Designing a minibinder against a Kribbella 5'-nucleotidase

The target is a 5'-nucleotidase from Kribbella, or possibly one domain of it: MKIGVDIDDVIYPFMDTAHKLCEEAGITNGRQVDAWHMWESYGCTRKEFMAVMDAATLTGELYDALPIESAQWALKDLADAGHEIHLVTARGFGWNHGRLVRYLTERWVKEWQIPHASLTFAQDKAPVALKLGLEMFIDDRVKNYDELDVAGVNVWLLHAPHNENERHGRRFVMSMIGFADVVDREYERKVAA

The starting minibinder has this sequence: MEELTEEQQKIYYKAFEIIIKIMKVLKKRLREAGMSVVVIPEIMEKRFDELLKELLKEYEEAQ

The predicted pose of the binder on its target:
């Protein structure tokens, strides 16, 4: 099956990586991430937060963390079973550094041998899913889930702290291993029909 | 975002690797001096793409 997969907080530990860098820069005020907009969690300005993210982009550190181990394993299993992995990310649209972020993403995917038939940079994921004929999709962001669901894509929400209270009526999994199981069951159902 | 040719893309990627190494050293030096690392993007915010375009032009002229 053709499977759409988000990168950030699905296979890449973005919020944990960004949080650690914000701790180093001294802007967290001893707080943890409890919202999608991390600066709201910290009680700092958006400008202060973005300056830390921009510095970490220029050093490459924002995009150089180890992949989520369970996601690596799940994607390898899906690829070994003959499914096509299509990475679709909203990265790479920053005003100053979009080309650098795209390069760092391509480098990281190659370095960790993330299985993929394609890598697409897109802010709107539903048009990409329809163009590629993606049969299933996994994303951690409720906005992306809803846009994909309205477009008729079989999308699943990956559990994350920022979506814990927003799962009502949505298809969800607790891990990428759980998602791989759902994909295999859907494939078996389609083949048997 | 503008598409680059494959040759231009290779030049950008080589430049990106050099820039990352320099910025890591700069970050270390700033922290050793007790300075905020957030000054890095203030200088680069408006000139990053301009600097890369200048680098590409200089490289092509040196061929």
């Amino acid at each position: 099956m053709k499977i759409g997969v988000d990168i950030d907080d699905v296979i890449y530990p973005f919020m944990d990586t960004a949080h650690k860098l914000c701790e180093e820069a001294g802007i967290t005020n001893g707080r943890q991430v409890d919202a999608w907009h991390m600066w709201e969690s910290y009680g700092c300005t958006r400008k202060e937060f973005m300056a830390v993210m921009d510095a970490a982009t220029l050093t490459g550190e924002l995009y150089d963390a180890l992949p989520i181990e369970s996601a690596q394993w799940a994607l390898k299993d899906l690829a070994d079973a003959g499914h096509e992995i299509h990475l679709v990310t909203a990265r790479g649209f920053g005003w100053n550094h979009g080309r650098l972020v795209r390069y760092l993403t391509e480098r990281w995917v190659k370095e960790w041998q993330i299985p993929h038939a394609s890598l697409t940079f897109a802010q709107d994921k539903a048009p990409v899913a329809l163009k590629l004929g993606l049969e299933m999709f996994i994303d951690d962001r409720v906005k992306n889930y809803d846009e994909l669901d309205v477009a008729g894509v079989n999308v699943w929400l990956l559990h994350a702290p920022h979506n814990e209270n927003e799962r009502h009526g949505r298809r969800f999994v607790m891990s990428m291993i759980g998602f791989a199981d759902v994909v295999d069951r859907e494939y078996e159902r389609k083949v048997a029909a | 975002m503008e598409e680059l040719t494959e040759e231009q893309q290779k030049i950008y990627y080589k430049a990106f690797e050099i820039i990352i190494k320099i910025m890591k050293v700069l970050k270390k030096r700033l922290r050793e001096a007790g300075m905020s690392v957030v000054v890095i993007p203030e200088i680069m915010e408006k000139r990053f793409d301009e600097l890369l375009k200048e680098l590409l032009k200089e490289y092509e002229e040196a061929q």

All structures and binding effects here are model predictions, so experiments might show something different.

The first variant is F48P. In the starting design, Phe48 of the binder's second helix rests against the target's Leu58, His97 and Leu100. Computed binding stays about level, and the starting design remains the working design. Proline only grazes the target's Trp95, but binder residues Phe16 and Ile19 now meet Trp95 and Ile40 meets the target's Ala55, which may make up for the missing ring.

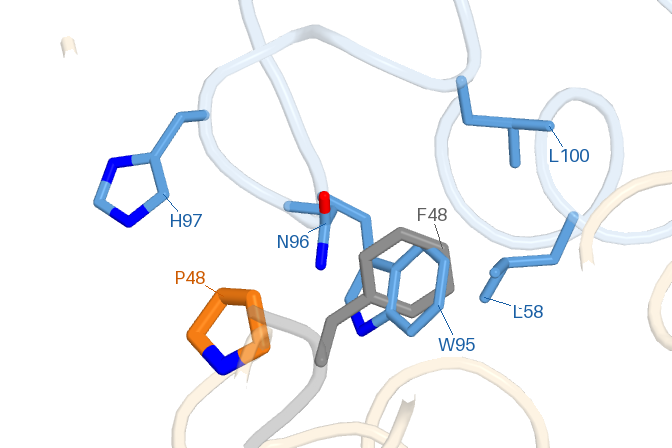
F48P near target Leu58, Trp95, Asn96, His97 and Leu100, with the old side chain in gray, the new one in orange and the target's residues in blue. These views use one predicted model apiece and draw its polar contacts as dashes; the description keeps to bonds found in a majority of the models.

Next comes K27F/E45I/D49E. Lys27, in the binder's first helix, forms salt bridges with the target's Glu24 and Glu61 and lies against Thr59. In the second helix, Glu45 touches the target's Asn96 and shares a backbone hydrogen bond with it, while Asp49 just brushes it. The combination is predicted to weaken binding and is dropped. Phe27 contacts target Ala55 and Thr59, Ile45 contacts Asp54 and Trp95, and Glu49 hydrogen-bonds to the Asn96 backbone. Losing the salt bridges is a plausible cause, though this variant cannot separate the three changes.

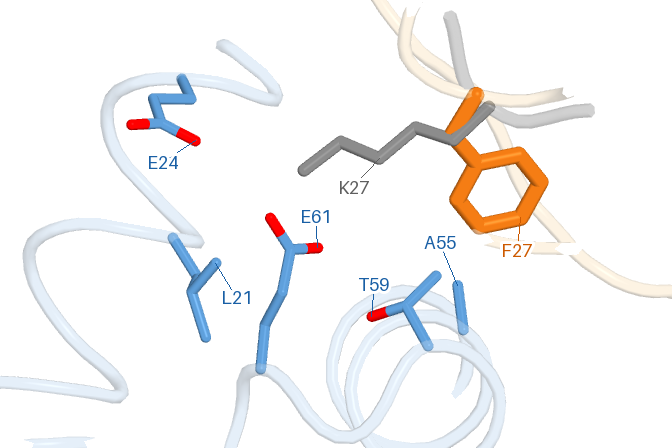
K27F with target Leu21, Glu24, Ala55, Thr59 and Glu61.

F16I replaces a ring in the binder's first helix that lies against the target's Arg99, Leu100 and Tyr103. Computed binding goes down. Isoleucine keeps Leu100 and Tyr103 but misses Arg99, and the binder's Leu4 loses Arg99 too. A broad aromatic face probably spans this patch better than a compact branched side chain, so Phe16 stays.

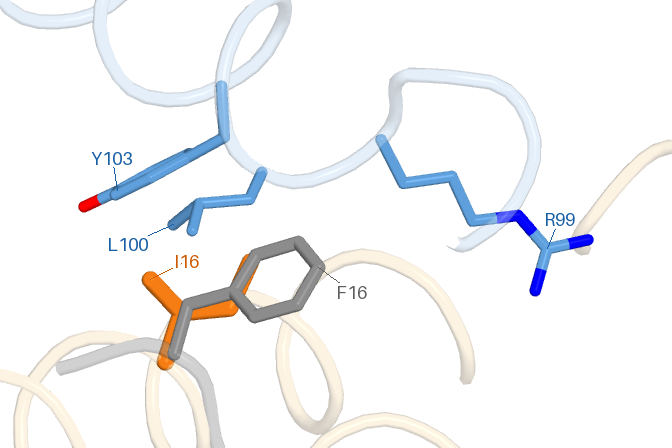
F16I with target Arg99, Leu100 and Tyr103.

I20V trims a first-helix residue that touches the target's Thr59. Predicted binding is essentially unchanged, and the working design keeps Ile20. Valine still reaches Thr59, suggesting that the extra carbon matters little. Elsewhere, the binder's Lys24 gains a salt bridge to target Asp64, while its Glu17 lets go of target Tyr103 and Arg107.

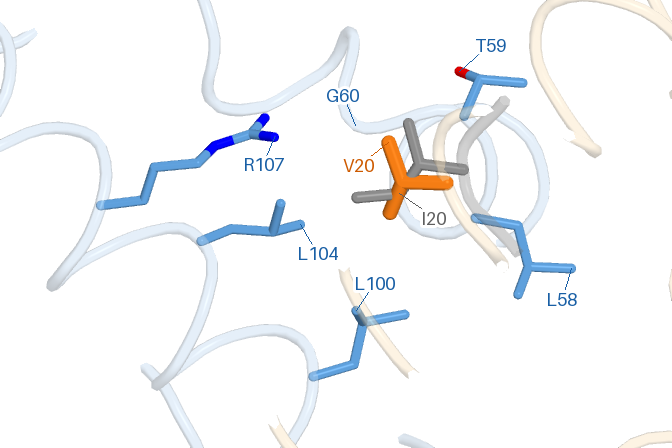
I20V with target Leu58, Thr59, Gly60, Leu100, Leu104 and Arg107.

K27F now appears alone, replacing the lysine that pairs with the target's Glu24 and Glu61 and touches Thr59. The result is a predicted loss, and Lys27 is retained. The ring settles against target Ala55, Leu58 and Thr59, but it has no charge to offer the glutamates. Nonpolar contact seems a poor trade for charge pairing here, and this change could by itself explain the decline with K27F/E45I/D49E.

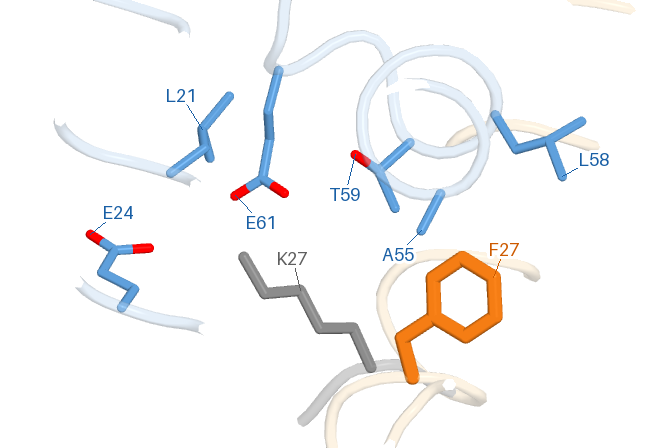
K27F with target Leu21, Glu24, Ala55, Leu58, Thr59 and Glu61.

F16V returns to the binder ring that covers the target's Arg99, Leu100 and Tyr103. It is predicted to diminish binding and is set aside. Like isoleucine, valine touches Leu100 and Tyr103 but falls short of Arg99, and a new hydrogen bond from binder Tyr12 to the Leu100 backbone does not make up the difference. Hydrophobicity alone appears insufficient at position 16, where size and shape probably count too.

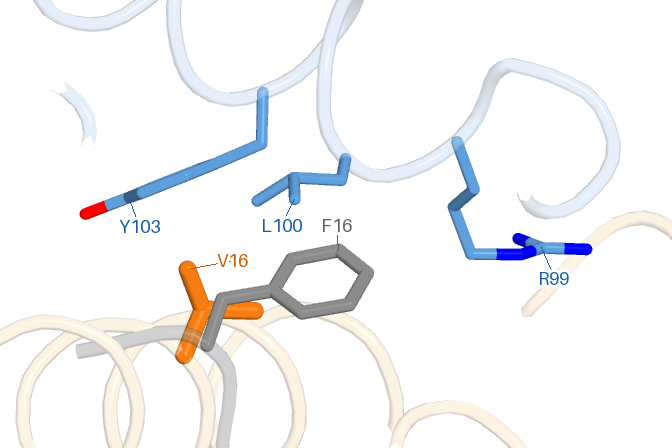
F16V with target Arg99, Leu100 and Tyr103.

F16I/E17D/E45V alters that same ring, the Glu45 that meets target Asn96, and Glu17. The binder's Glu17 lies against the target's Tyr103, hydrogen-bonds to it and forms a salt bridge with Arg107. Computed binding goes down, and none of the changes is kept. Asp17 preserves the glutamate's contacts, and Val45 moves to target Asp54, Leu58 and Trp95, while binder Asp49 settles against Asn96. Ile16 again misses Arg99. Since F16I is unfavorable alone, the other two changes need not be at fault.

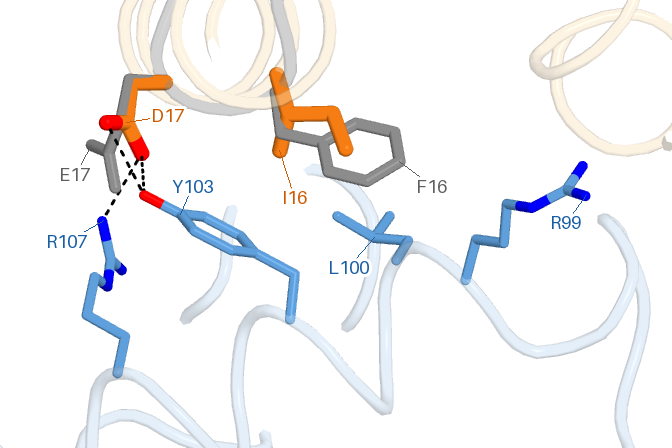
F16I and E17D with target Arg99, Leu100, Tyr103 and Arg107.

M1F changes the binder's first residue, which lies in a loop against the target's Gly98, Arg99 and Arg102. There is no clear predicted gain or loss, so Met1 remains. Phenylalanine only skims Arg99, and binder Leu4 loses that contact. Meanwhile the binder's Tyr12 gains a hydrogen bond to Arg99, and its Pro41 gains contacts with target Leu58 and Trp95. These shifts may offset one another, or the chain's tip may simply contribute little.

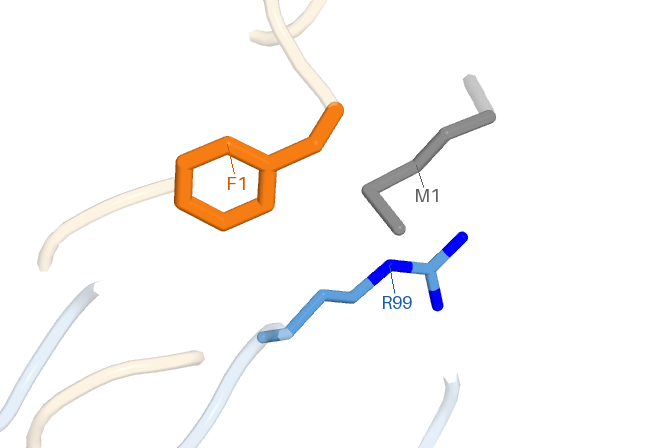
M1F beside target Arg99, with the old binder superimposed on the new pose.

In L4I/Q8E/E45Q, the binder's loop residue Leu4 starts against the target's Arg99, Gln8 in the first helix has no lasting target contact, and Glu45 meets Asn96. The outcome is a large predicted gain, and this variant becomes the working design. Ile4 still touches Arg99, Glu8 has no stable partner on the target, and Gln45 lightly touches Trp95. The binder's Asp49 now hydrogen-bonds to Asn96. Removing a negative charge near the target's Asp54 might help, but these modest contact shifts do not explain so large an effect, and no single change can be credited.

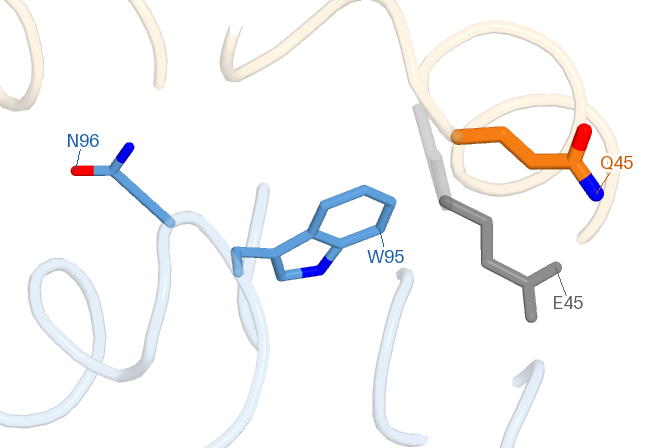
E45Q with target Trp95 and Asn96.

Y13M/V37F/M44V is built on this new working design. Tyr13 in the binder's first helix lies against the target's Tyr103 and hydrogen-bonds to Glu106, Val37 in the loop between the helices touches Ala55, and Met44 in the second helix grazes Leu58. Computed binding goes down sharply, and the variant is discarded. Met13 keeps Tyr103 but lacks the hydroxyl that bonded to Glu106. Phe37 contacts target Ala55 and Thr59, Val44 contacts Trp95, and binder Pro41 loses Ala55. The missing hydrogen bond and the added bulk in the loop are both possible causes.

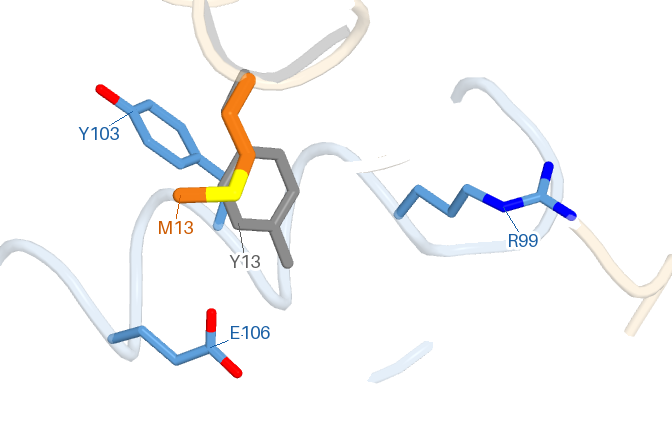
Y13M with target Arg99, Tyr103 and Glu106.

The next variant is E2G/I20M/K24R. The binder's Glu2 touches and hydrogen-bonds to the target's His97 and shares a backbone hydrogen bond with Arg99, while its Ile20 and Lys24 both lie against Thr59. Computed binding hardly moves, and the working design stands. Gly2 retains only a faint contact with Arg99. Met20 spreads across target Thr59, Gly60, Leu100 and Leu104, and Arg24 adds a hydrogen bond to the Thr59 backbone. Gains along the helix may balance losses at the terminus, though each change could also be nearly neutral.

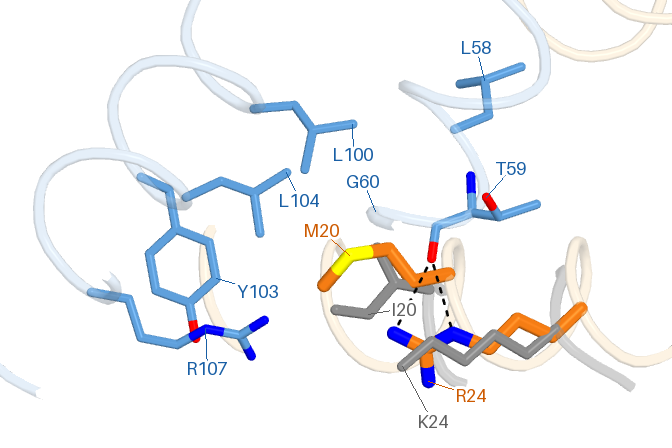
I20M and K24R with target Leu58, Thr59, Gly60, Leu100, Tyr103, Leu104 and Arg107.

I40T alters a residue in the binder's second helix that makes no consistent contact with the target. It is predicted to weaken binding greatly, so Ile40 stays. Threonine has no consistent contact either, but the binder's Pro41 loses target Asp54 and Ala55, and its Asp49 loses the hydrogen bond to Asn96, although its Gln45 gains one to Trp95. Isoleucine may hold this helix in position through nonpolar packing within the binder, which a smaller, polar side chain would do poorly. A residue can matter without touching the target.

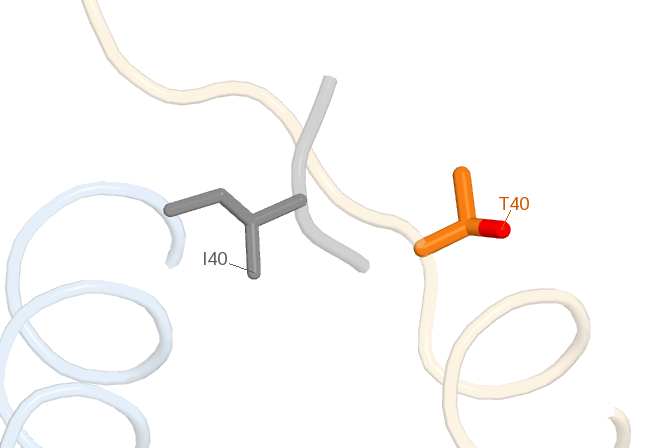
I40T, with the old binder superimposed on the new pose and no target residue near enough to draw.

M1S/E2P/Y12E changes three binder residues around the target's Arg99. In the working design, Met1 touches target His97, Arg99 and Arg102, Glu2 bonds to His97 and Arg99, and Tyr12 in the first helix lies against Asn96 and Arg99. A large predicted loss follows, and the changes are dropped. Ser1 scarcely reaches Arg99, and Pro2 has no lasting contact. Glu12 forms a salt bridge with Arg99 and a hydrogen bond with Asn96, while binder Asp49 loses its own bond to Asn96. The new charge pair probably cannot replace the lost ring and terminal contacts together, though their separate shares are unknown.

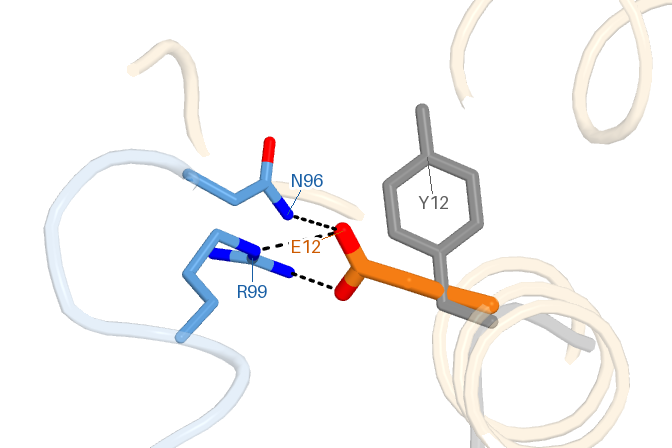
Y12E with target Asn96 and Arg99.

K21P replaces a lysine in the binder's first helix that has no regular contact with the target. It is predicted to boost binding and joins the working design. Pro21 also stays off the target, but binder Ile20 now reaches target Leu100 and Tyr103, and binder Tyr13 lies against Glu106. The binder's Glu17 loses its bonds to Tyr103 and Arg107, and its Lys27 loses the salt bridge to Glu24. Proline usually bends or destabilizes a helix, and here a small bend may seat the neighboring side chains more snugly.

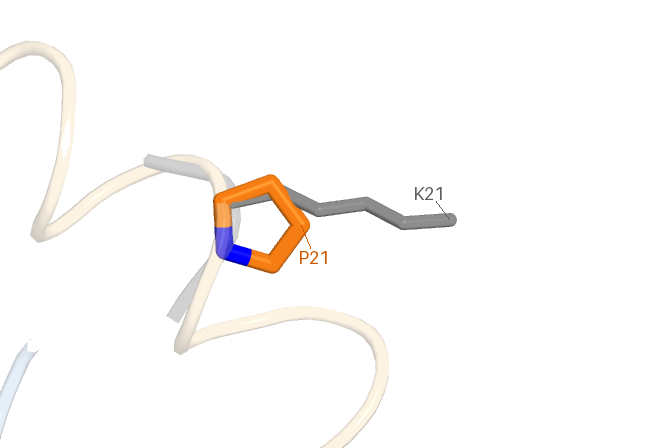
K21P, with no target residue near enough to draw.

Y12H/P41N/A62E replaces the binder's Tyr12, which touches the target's Arg99, its Pro41, which rests on Ala51, Asp54 and Ala55, and its Ala62, which has no lasting target contact. Predicted binding is much the same, and the variant is not adopted. His12 keeps Arg99, Asn41 touches Ala51 and hydrogen-bonds to the Ala55 backbone, and Glu62 stays clear. Binder residues Arg31, Val37 and Phe48 add contacts with target Glu24, Val52 and His97, respectively. A ring at position 12 and a compact residue at 41 may be enough to preserve the fit.

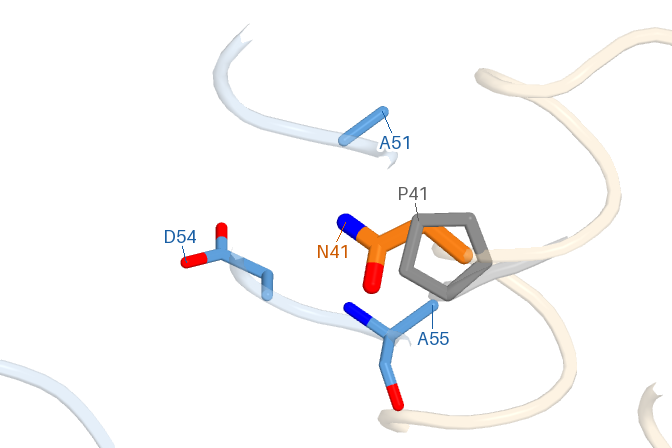
P41N with target Ala51, Asp54 and Ala55.

The best design overall carries L4I/Q8E/K21P/E45Q, with a confidently modelled interface and a large predicted gain over the start. Its sequence is: MEEITEEEQKIYYKAFEIIIPIMKVLKKRLREAGMSVVVIPEIMQKRFDELLKELLKEYEEAQ

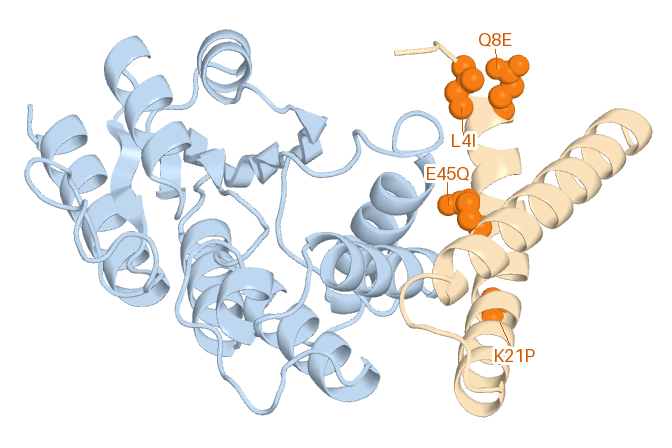
The whole final complex, with the target in pale blue, the binder in pale orange and the side chains that differ from the start as orange spheres.

For this target, the predictions favor a binder that covers two neighboring patches. The first, around the target's Arg99, Leu100 and Tyr103, calls for phenylalanine at binder position 16, supported by a nonpolar residue at 20, where some variation in size is tolerated. Keeping a ring at 12 and the hydrogen bond from Tyr13 to target Glu106 is prudent, although that evidence comes from combined changes. The second patch, around the target's Ala55, Leu58 and Thr59, takes mostly nonpolar binder residues such as Met23, Pro41 and Met44, and its edge favors a positive charge at binder position 27 facing target Glu61. Phe48 spans the two patches but appears replaceable.

The predictions also favor Ile40 and Pro21, which seem to act through the binder's shape, and Ile4, Glu8 and Gln45 as a set. They argue against small branched residues at 16, phenylalanine at 27, threonine at 40, and giving up the terminal contacts together with the ring at 12.